# Substitutions in a minibinder against a Bacillota metal-binding protein

Target, a metal-binding protein from Bacillota: MDLVKEAIFLGFSGAAVMDTKELVFVPEYRTFCEENLCGCYNVNPACPPESGTAEEMKQRALQYEKTLVLQTMQEDMHDSAQYKKDKLLQNKMTEELAEKMKAEGKTDILIMSAGPYKHNSCMSAYCVDAQKMADAAGMLCWTDDGMVRYFSQILFHE

Starting minibinder, 76 residues: GKEEIVEQLRSFIEEAIEKQKEDPEKRERGEELLEELDETDNIDDMVYIFFAARNIGGLKINPEFHLLYQVFFHMP

Predicted complex (target, then binder):
């Protein structure tokens, strides 16, 4: 399966495969989870503390040699409710692609979701720097072009 | 932490106000957002304020606000 081609076929605005070791982990970002800024700390088993320390989660991600970085893009409606709806769409599309990967024999995979989603830990729980991730993947992240971009990852073995 | 996010959001709004110095209506809106920021301490209000400040317009992506973007675009 050509993962990038399949992702684009499913409707992602962008997809790229890169080495997981190119991700930049910023353990200081864990403080935002610990201060419960999103409301999920110590509530969702996929969130801290049950999900693990910043270091434990970093090492978990690094067990996978490759990451498929996935992007959707939506018009910025300047509405805080928009990002929740758009993240849900990103996560549903990511789940669909992951199921296709599993059906073709890639059964040991790890999803970094756009915010907590079902049993998946989000990129923020992994303390991933989103701009540096996008740079490494050759994608736009934060822009002035009237668009909002959302990200998820599927980590896998080469 | 949270205090760092609030300080960066304040600076973000102040930059938006400065860039709109020839649009009194947008400058007044920015001042209102600063007052709202001083009155809130929850993430949902701060997310609203962030997107409202972007709606004032004229801001380019500035690495100084890296933490704001990381938090408000990528945290749940």
């Amino acid at each position: 399966m050509d993962l990038v081609k399949e992702a684009i076929f499913l409707g992602f605005s962008g997809a790229a495969v890169m080495d997981t070791k190119e991700l930049v982990f910023v353990p200081e970002y864990r403080t935002f989870c610990e201060e419960n800024l999103c409301g999920c700390y110590n509530v969702n088993p996929a969130c801290p503390p049950e999900s693990g320390t910043a270091e434990e989660m970093k090492q978990r991600a690094l067990q996978y040699e490759k990451t498929l970085v996935l992007q959707t893009m939506q018009e910025d409606m300047h509405d805080s409710a928009q990002y929740k709806k758009d993240k849900l769409l990103q996560n549903k599309m990511t789940e669909e692609l992951a199921e296709k990967m599993k059906a073709e024999g890639k059964t040991d995979i790890l999803i970094m979701s756009a915010g907590p989603y079902k049993h998946n830990s989000c990129m923020s729980a992994y303390c991933v720097d989103a701009q540096k991730m996008a740079d490494a993947a050759g994608m736009l992240c934060w822009t002035d072009d009237g668009m909002v971009r959302y990200f998820s990852q599927i980590l896998f073995h080469e | 932490g949270k205090e760092e996010i609030v300080e960066q959001l304040r600076s973000f709004i102040e930059e938006a106000i400065e860039k709109q110095k020839e649009d009194p209506e947008k400058r007044e809106r920015g001042e209102e957002l600063l007052e709202e920021l001083d009155e809130t301490d929850n993430i949902d209000d701060m997310v609203y304020i962030f997107f409202a400040a972007r709606n004032i317009g004229g801001l380019k992506i500035n690495p100084e606000f890296h933490l704001l973007y990381q938090v408000f675009f990528h945290m749940p």

The site includes a largely nonpolar patch at target Tyr29, Phe32 and Leu37, a pocket lined by target Ala130, Trp142 and Phe151, and a more polar stretch from target Asp76 to Lys87. The starting binder meets it mainly through helix 3, helix 4 and the tail.

All structures and outcomes here are computational predictions, and none comes from an assay. Each mutant is compared with its parent, the best design so far. Residues belong to the binder unless marked as the target's.

Mutant 1. With p.Phe51Lys/p.Leu67Phe applied, predicted binding is greatly reduced. In the parent, Phe51 rests against target Ser80, and Leu67 against target Tyr29 and Phe32. The mutant cannot be placed reliably, so either the new charge or the added bulk could be responsible.

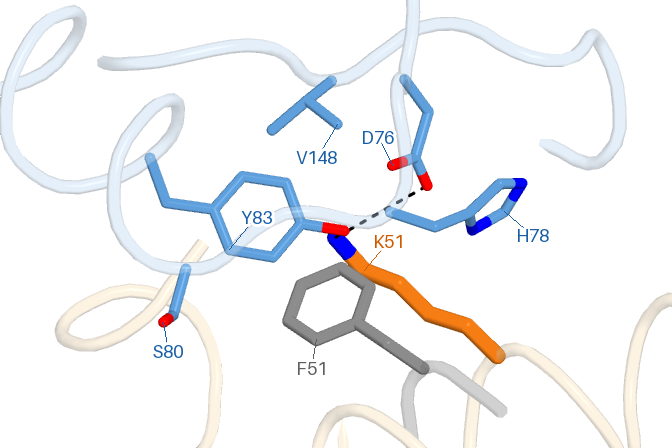
The p.Phe51Lys substitution near target His78, Ser80 and Tyr83, with the old side chain gray, the new one orange and target residues blue. Here and below, any dashes link polar atoms that lie close in one sampled model; the discussion ignores those that don't recur across predictions.

Mutant 2. The binder bearing p.His66Tyr/p.Tyr69Leu/p.His74Tyr is predicted to engage the target far more tightly, and becomes the parent. Tyr74 keeps the histidine's pocket, additionally reaches target Ala114 and Met123, and hydrogen-bonds to the backbone of target Phe151. Tyr66 trades hydrogen bonds with target Tyr29 and Asp129 for contact with target Gln131, while Leu69 stays on target Trp142. A longer, hydroxyl-tipped side chain plausibly fills the pocket better, though no substitution is isolated.

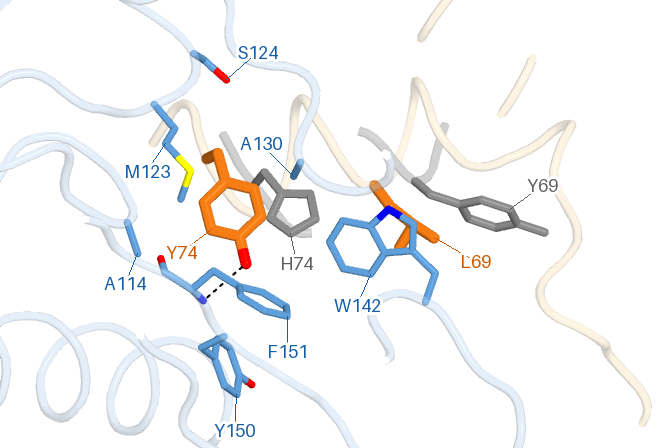
The p.His74Tyr/p.Tyr69Leu substitutions with target Ala114, Met123, Trp142 and Phe151.

Mutant 3. The p.Asn55Arg/p.Phe73Gln/p.Met75His variant is modelled as a much worse binder than the parent. No dependable binding mode emerges. Asn55 touches target His78 in the parent, Phe73 sits among target Tyr83, Trp142, Val148 and Tyr150, and Met75 covers target Phe32, Cys33, Leu37 and Cys38. Polar replacements may suit those last two surfaces poorly.

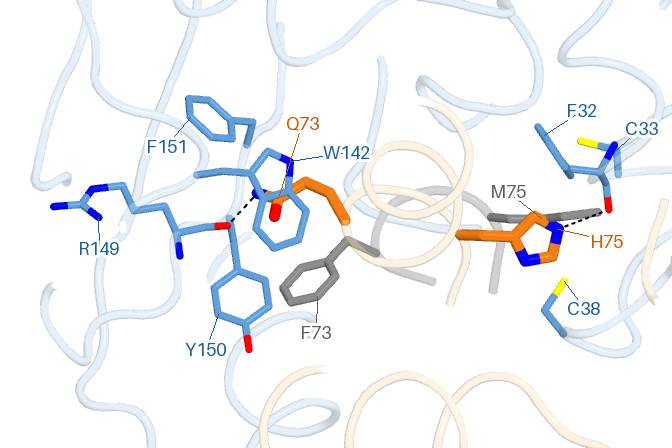
The p.Phe73Gln/p.Met75His substitutions with target Phe32, Cys38, Trp142 and Tyr150.

Mutant 4. The prediction for p.Ile43Leu/p.Asn55Arg/p.Tyr74Phe: probably a worse binder. Leu43 and Arg55 add hydrogen bonds to the backbones of target Leu37 and His78, respectively. Phe74 stays in the pocket but has no hydroxyl to bond with the backbone of target Phe151. That loss may outweigh the gains, although Phe73 also loses contact with target Lys87 and Tyr150.

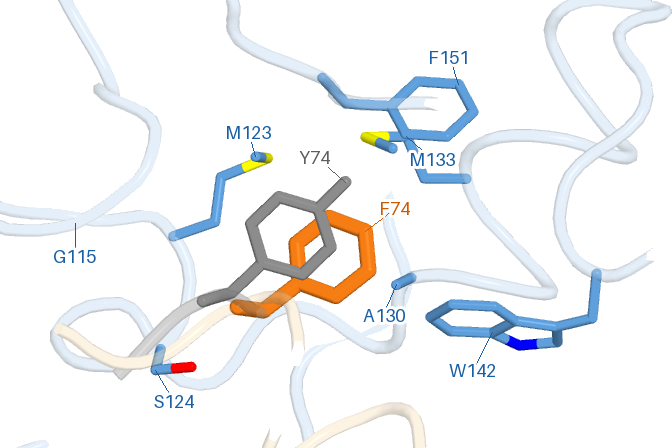
The p.Tyr74Phe substitution with target Met123, Met133, Trp142 and Phe151.

Mutant 5. According to the model, p.Gly1Ala/p.Phe73Tyr likely diminishes binding sharply. The binder shifts, and Ala1 contacts target Phe32 and Glu35, which glycine only grazes. Tyr73 leaves the phenylalanine's partners for target Cys141 and Phe151 and bonds to the backbone of target Arg149. Accommodating the hydroxyl may drive the move, which also costs helix 3 some contacts.

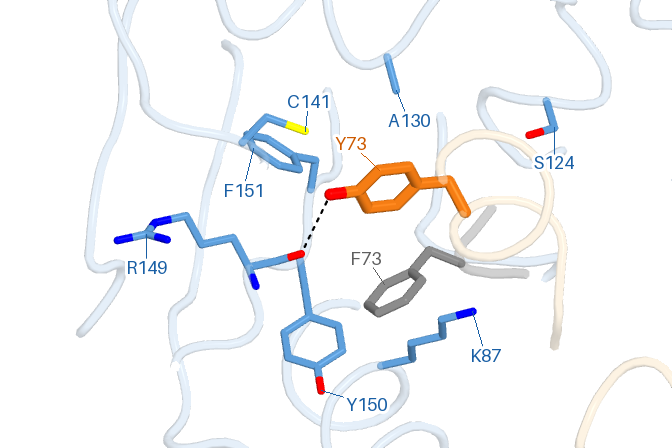
The p.Phe73Tyr substitution with target Cys141, Arg149 and Phe151.

Mutant 6. With p.Lys2Met/p.Asn42Asp applied, binding is expected to fall steeply. Met2 preserves the lysine's contacts with target Glu35 and Leu37, and position 42 loses only a marginal touch on target Leu37. Phe51 parts from target His78 and Asp79, but the contacts do not readily explain so large a decline.

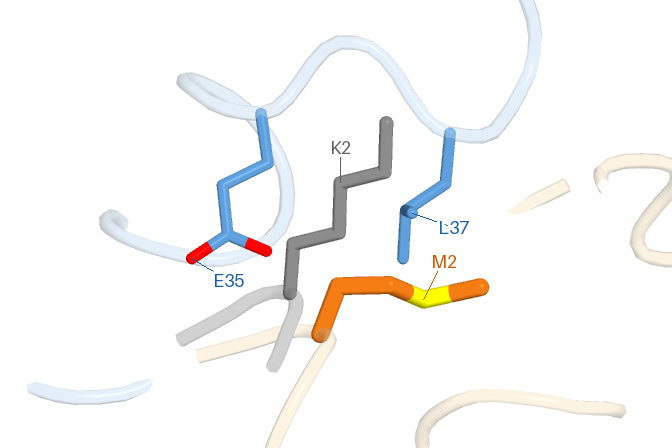
The p.Lys2Met substitution with target Glu35 and Leu37.

Mutant 7. The binder bearing p.Val47Arg/p.Leu67Val/p.Tyr74Arg is predicted to hold the target far less tightly than the parent does. Its placement is uncertain. Arginine replaces both the valine against target Tyr83 and the tyrosine in the pocket, while Val67 offers less reach toward target Tyr29 and Phe32. Burying charge is a plausible cost.

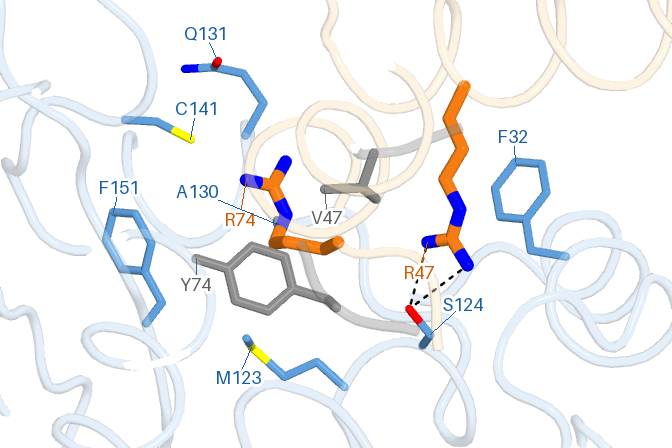
The p.Tyr74Arg/p.Val47Arg substitutions with target Met123, Ala130 and Phe151.

Mutant 8. The p.Tyr48Lys/p.Phe73Asp/p.Met75Leu variant is computed to be a far worse binder. There is no trustworthy complex to inspect. Tyr48 only brushes target Ser80 in the parent and Leu75 remains hydrophobic, so suspicion falls on a carboxylate replacing the ring beside target Trp142 and Val148.

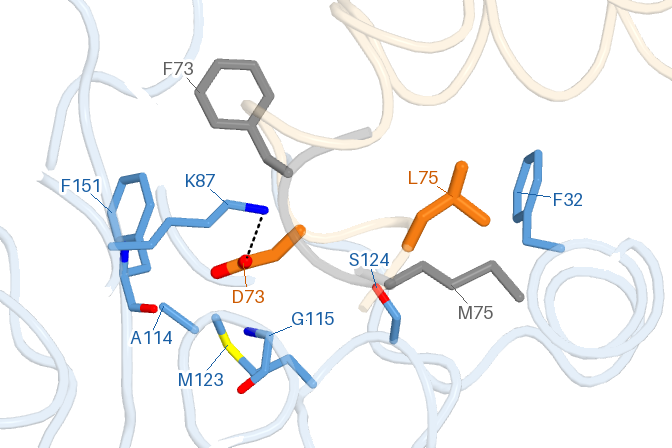
The p.Phe73Asp/p.Met75Leu substitutions with target Phe32, Lys87, Ser124 and Phe151.

Mutant 9. For p.Arg54Asn/p.Val71Met/p.Phe73Val, the prediction is a much worse binder. The model settles on no clear arrangement. Asparagine cannot reproduce the salt bridge from Arg54 to target Asp76, methionine adds length against target Phe32, and Val73 offers its aromatic neighbours less surface. Any of these could contribute.

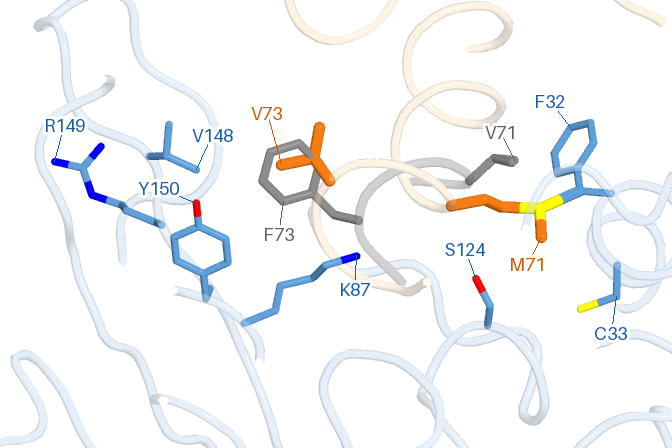
The p.Phe73Val/p.Val71Met substitutions with target Phe32, Val148 and Tyr150.

Mutant 10. From what the model says, p.Arg54His/p.Met75His likely weakens binding greatly. His54 gives up the salt bridge to target Asp76 and scarcely reaches target Trp142 and Asp144. His75 leaves the methionine's hydrophobic patch for target Ser124 and Lys87, and Ile61 releases target Asp144. The new contacts apparently fail to compensate.

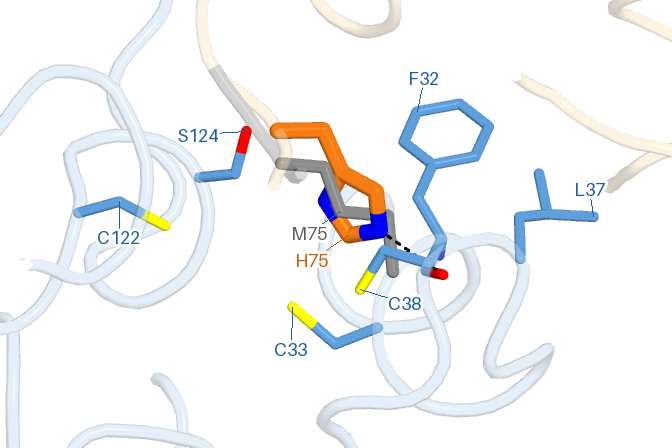
The p.Met75His substitution with target Phe32, Leu37, Cys38 and Ser124.

Mutant 11. With p.Tyr48Trp/p.Phe73Leu/p.Met75Phe applied, predicted binding is much reduced. Trp48 remains peripheral, and Phe75 exchanges target Leu37 and Cys38 for target Ser124. Leu73 retains target Lys87 and Tyr150 but loses target Tyr83, Trp142 and Val148, suggesting that hydrophobicity alone cannot replace a broad ring.

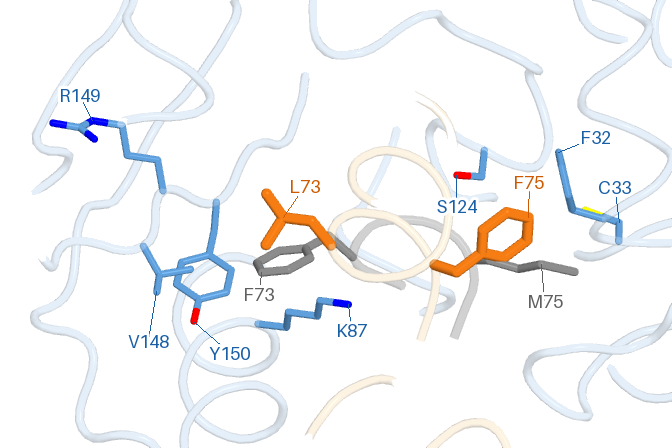
The p.Met75Phe/p.Phe73Leu substitutions with target Phe32, Ser124, Val148 and Tyr150.

Mutant 12. The binder bearing p.Lys2Met/p.Asp44Ala/p.Arg54His is predicted to engage the target more tightly, and is carried forward. It shifts on the site: Met2 disengages from target Glu35 and Leu37, and position 44 moves from the edge of target Lys84 onto target Leu37. His54 hydrogen-bonds to target Asp144, replacing the bridge to target Asp76. Tyr48 settles on target Ser80 and Tyr83, and Phe51 on target Trp142. Met2 and His54 each appear in a much poorer mutant above, so the gain may depend on Ala44 or on the combination.

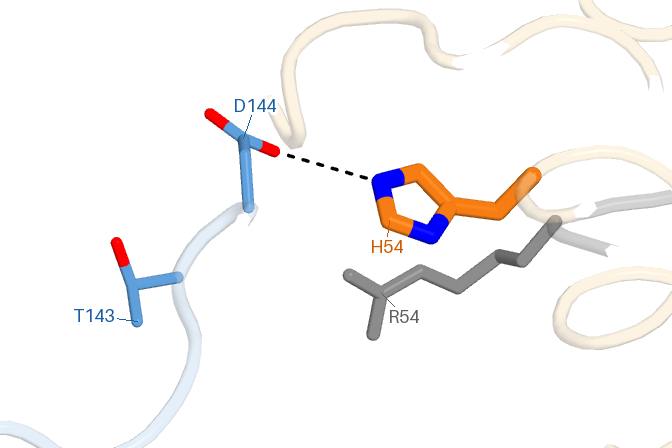
The p.Arg54His substitution with target Thr143 and Asp144, the old binder overlaid on the new pose.

Mutant 13. The p.Tyr48Thr/p.Leu67Trp/p.Gln70Leu variant is modelled as far worse than its parent. It finds no convincing position. Leucine cannot supply the hydrogen bonds from Gln70 to the backbones of target Val128 and Ala130. Threonine also removes the ring lying on target Tyr83, and tryptophan may crowd target Tyr29 and Phe32.

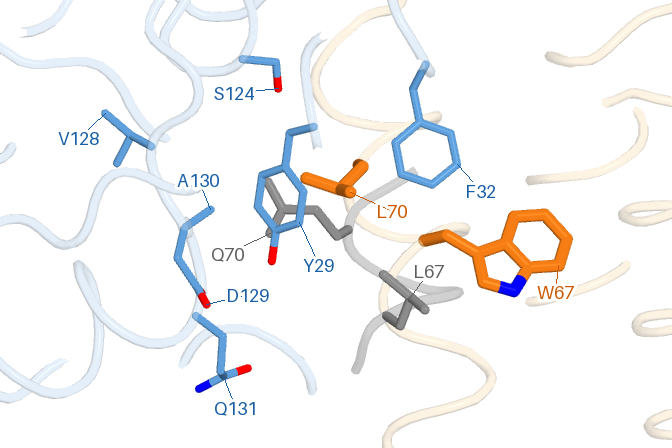
The p.Gln70Leu/p.Leu67Trp substitutions with target Tyr29, Phe32, Val128 and Ala130.

Mutant 14. The prediction for p.Val47Leu/p.Leu67Arg: probably a better binder, which becomes the parent. Position 47 has no lasting target contact before or after. Arg67 keeps target Phe32 but loses target Tyr29. Arginine can lie favorably against an aromatic ring and leucine favors helices, but the contacts leave the gain unexplained. In this design Phe73 occupies the pocket formerly held by Tyr74, probably a legacy of the shift in mutant 12.

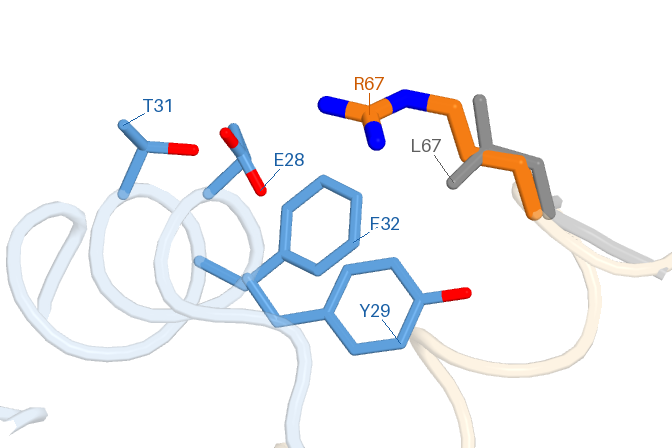
The p.Leu67Arg substitution with target Glu28, Tyr29 and Phe32.

Mutant 15. By the model's account, p.Phe73Gln/p.Met75His/p.Pro76Asn likely diminishes binding severely. No reliable complex results. The substitutions take the ring away from target Ala130, Trp142 and Phe151, and make the tail polar where it meets target Leu37 and Cys38. Lost hydrophobic packing is a reasonable explanation.

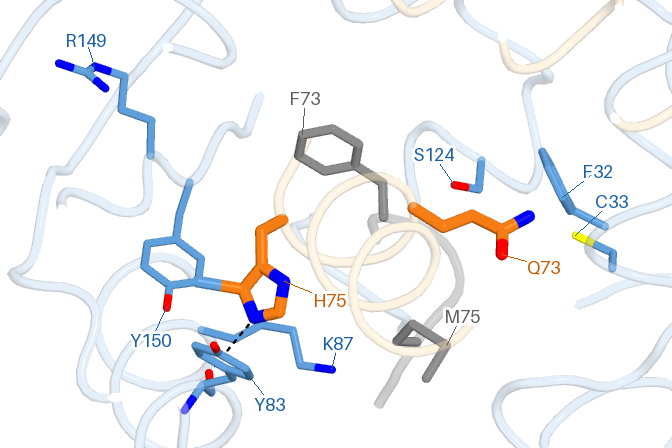
The p.Phe73Gln/p.Met75His substitutions with target Phe32, Lys87, Ser124 and Tyr150.

Mutant 16. With p.Phe65Tyr/p.Met75His/p.Pro76Asn applied, predicted binding is roughly maintained, and the parent is kept. Position 65 stays off the target. As the binder shifts, His75 leaves target Leu37 for target Phe32 and Ser124, and Asn76 trades target Cys38 for a backbone hydrogen bond to target Lys87. Tolerance of this same tail points to Gln73 as the main liability in mutant 15.

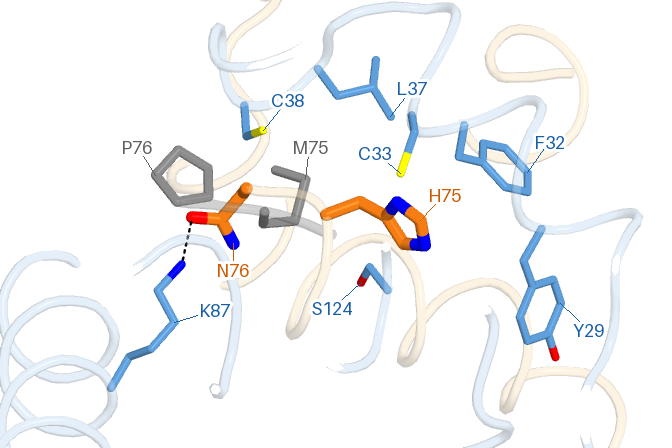
The p.Met75His/p.Pro76Asn substitutions with target Phe32, Lys87 and Ser124.

Mutant 17. The binder bearing p.Glu3Lys/p.Glu25Lys/p.Phe73Gln is expected to engage the target far less tightly than the parent does. Its binding mode is unresolved. Neither glutamate steadily touches the target in the parent, which again implicates removing Phe73 from the pocket, though the charge reversals could also matter.

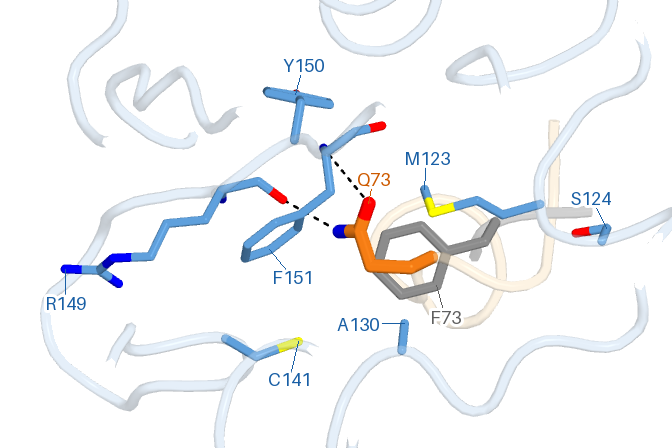
The p.Phe73Gln substitution with target Ser124, Ala130 and Phe151.

The best design overall is mutant 14, predicted to bind far better than the start through a confidently modelled interface. It combines the substitutions of mutants 2, 12 and 14.

Final sequence: GMEEIVEQLRSFIEEAIEKQKEDPEKRERGEELLEELDETDNIADMLYIFFAAHNIGGLKINPEFYRLLQVFFYMP

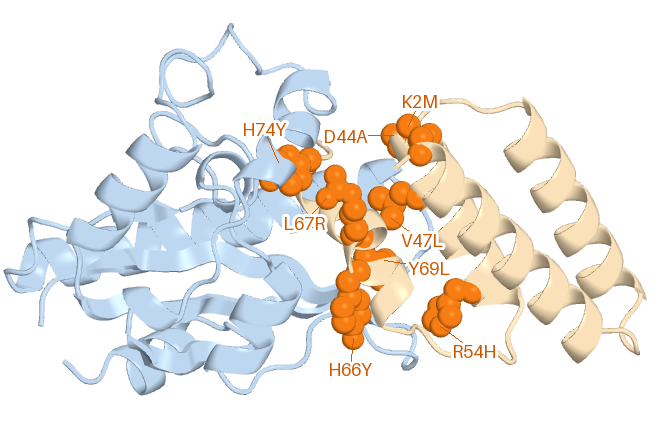
The final complex, with the target pale blue, the binder pale orange and side chains that differ from the start as orange spheres.

The predictions favor an aromatic end to helix 4. Phe72 lies among target Tyr83, Trp142, Val148 and Tyr150, Phe73 fills the pocket at target Ala130 and Phe151, and Tyr74 meets target Tyr29 and Phe32 while bonding to the backbone of target Ser124. Nearby, the Gln70 amide bonds to the target backbone, Leu69 covers target Trp142, and Arg67 and Val71 lie on target Phe32. On helix 3, the favored design has rings at 48 and 51 against target Tyr83, and hydrogen-bonding side chains at 54 and 55 for target Asp144 and His78.

Above all, the predictions argue for keeping Phe73: every mutant replacing it fares far worse, although each carries other substitutions. With the same caveat, they disfavor positive charge at 51 or 74, removing the Tyr74 hydroxyl and losing the Gln70 amide. Positions 75 and 76 appear more tolerant, at least in the final design.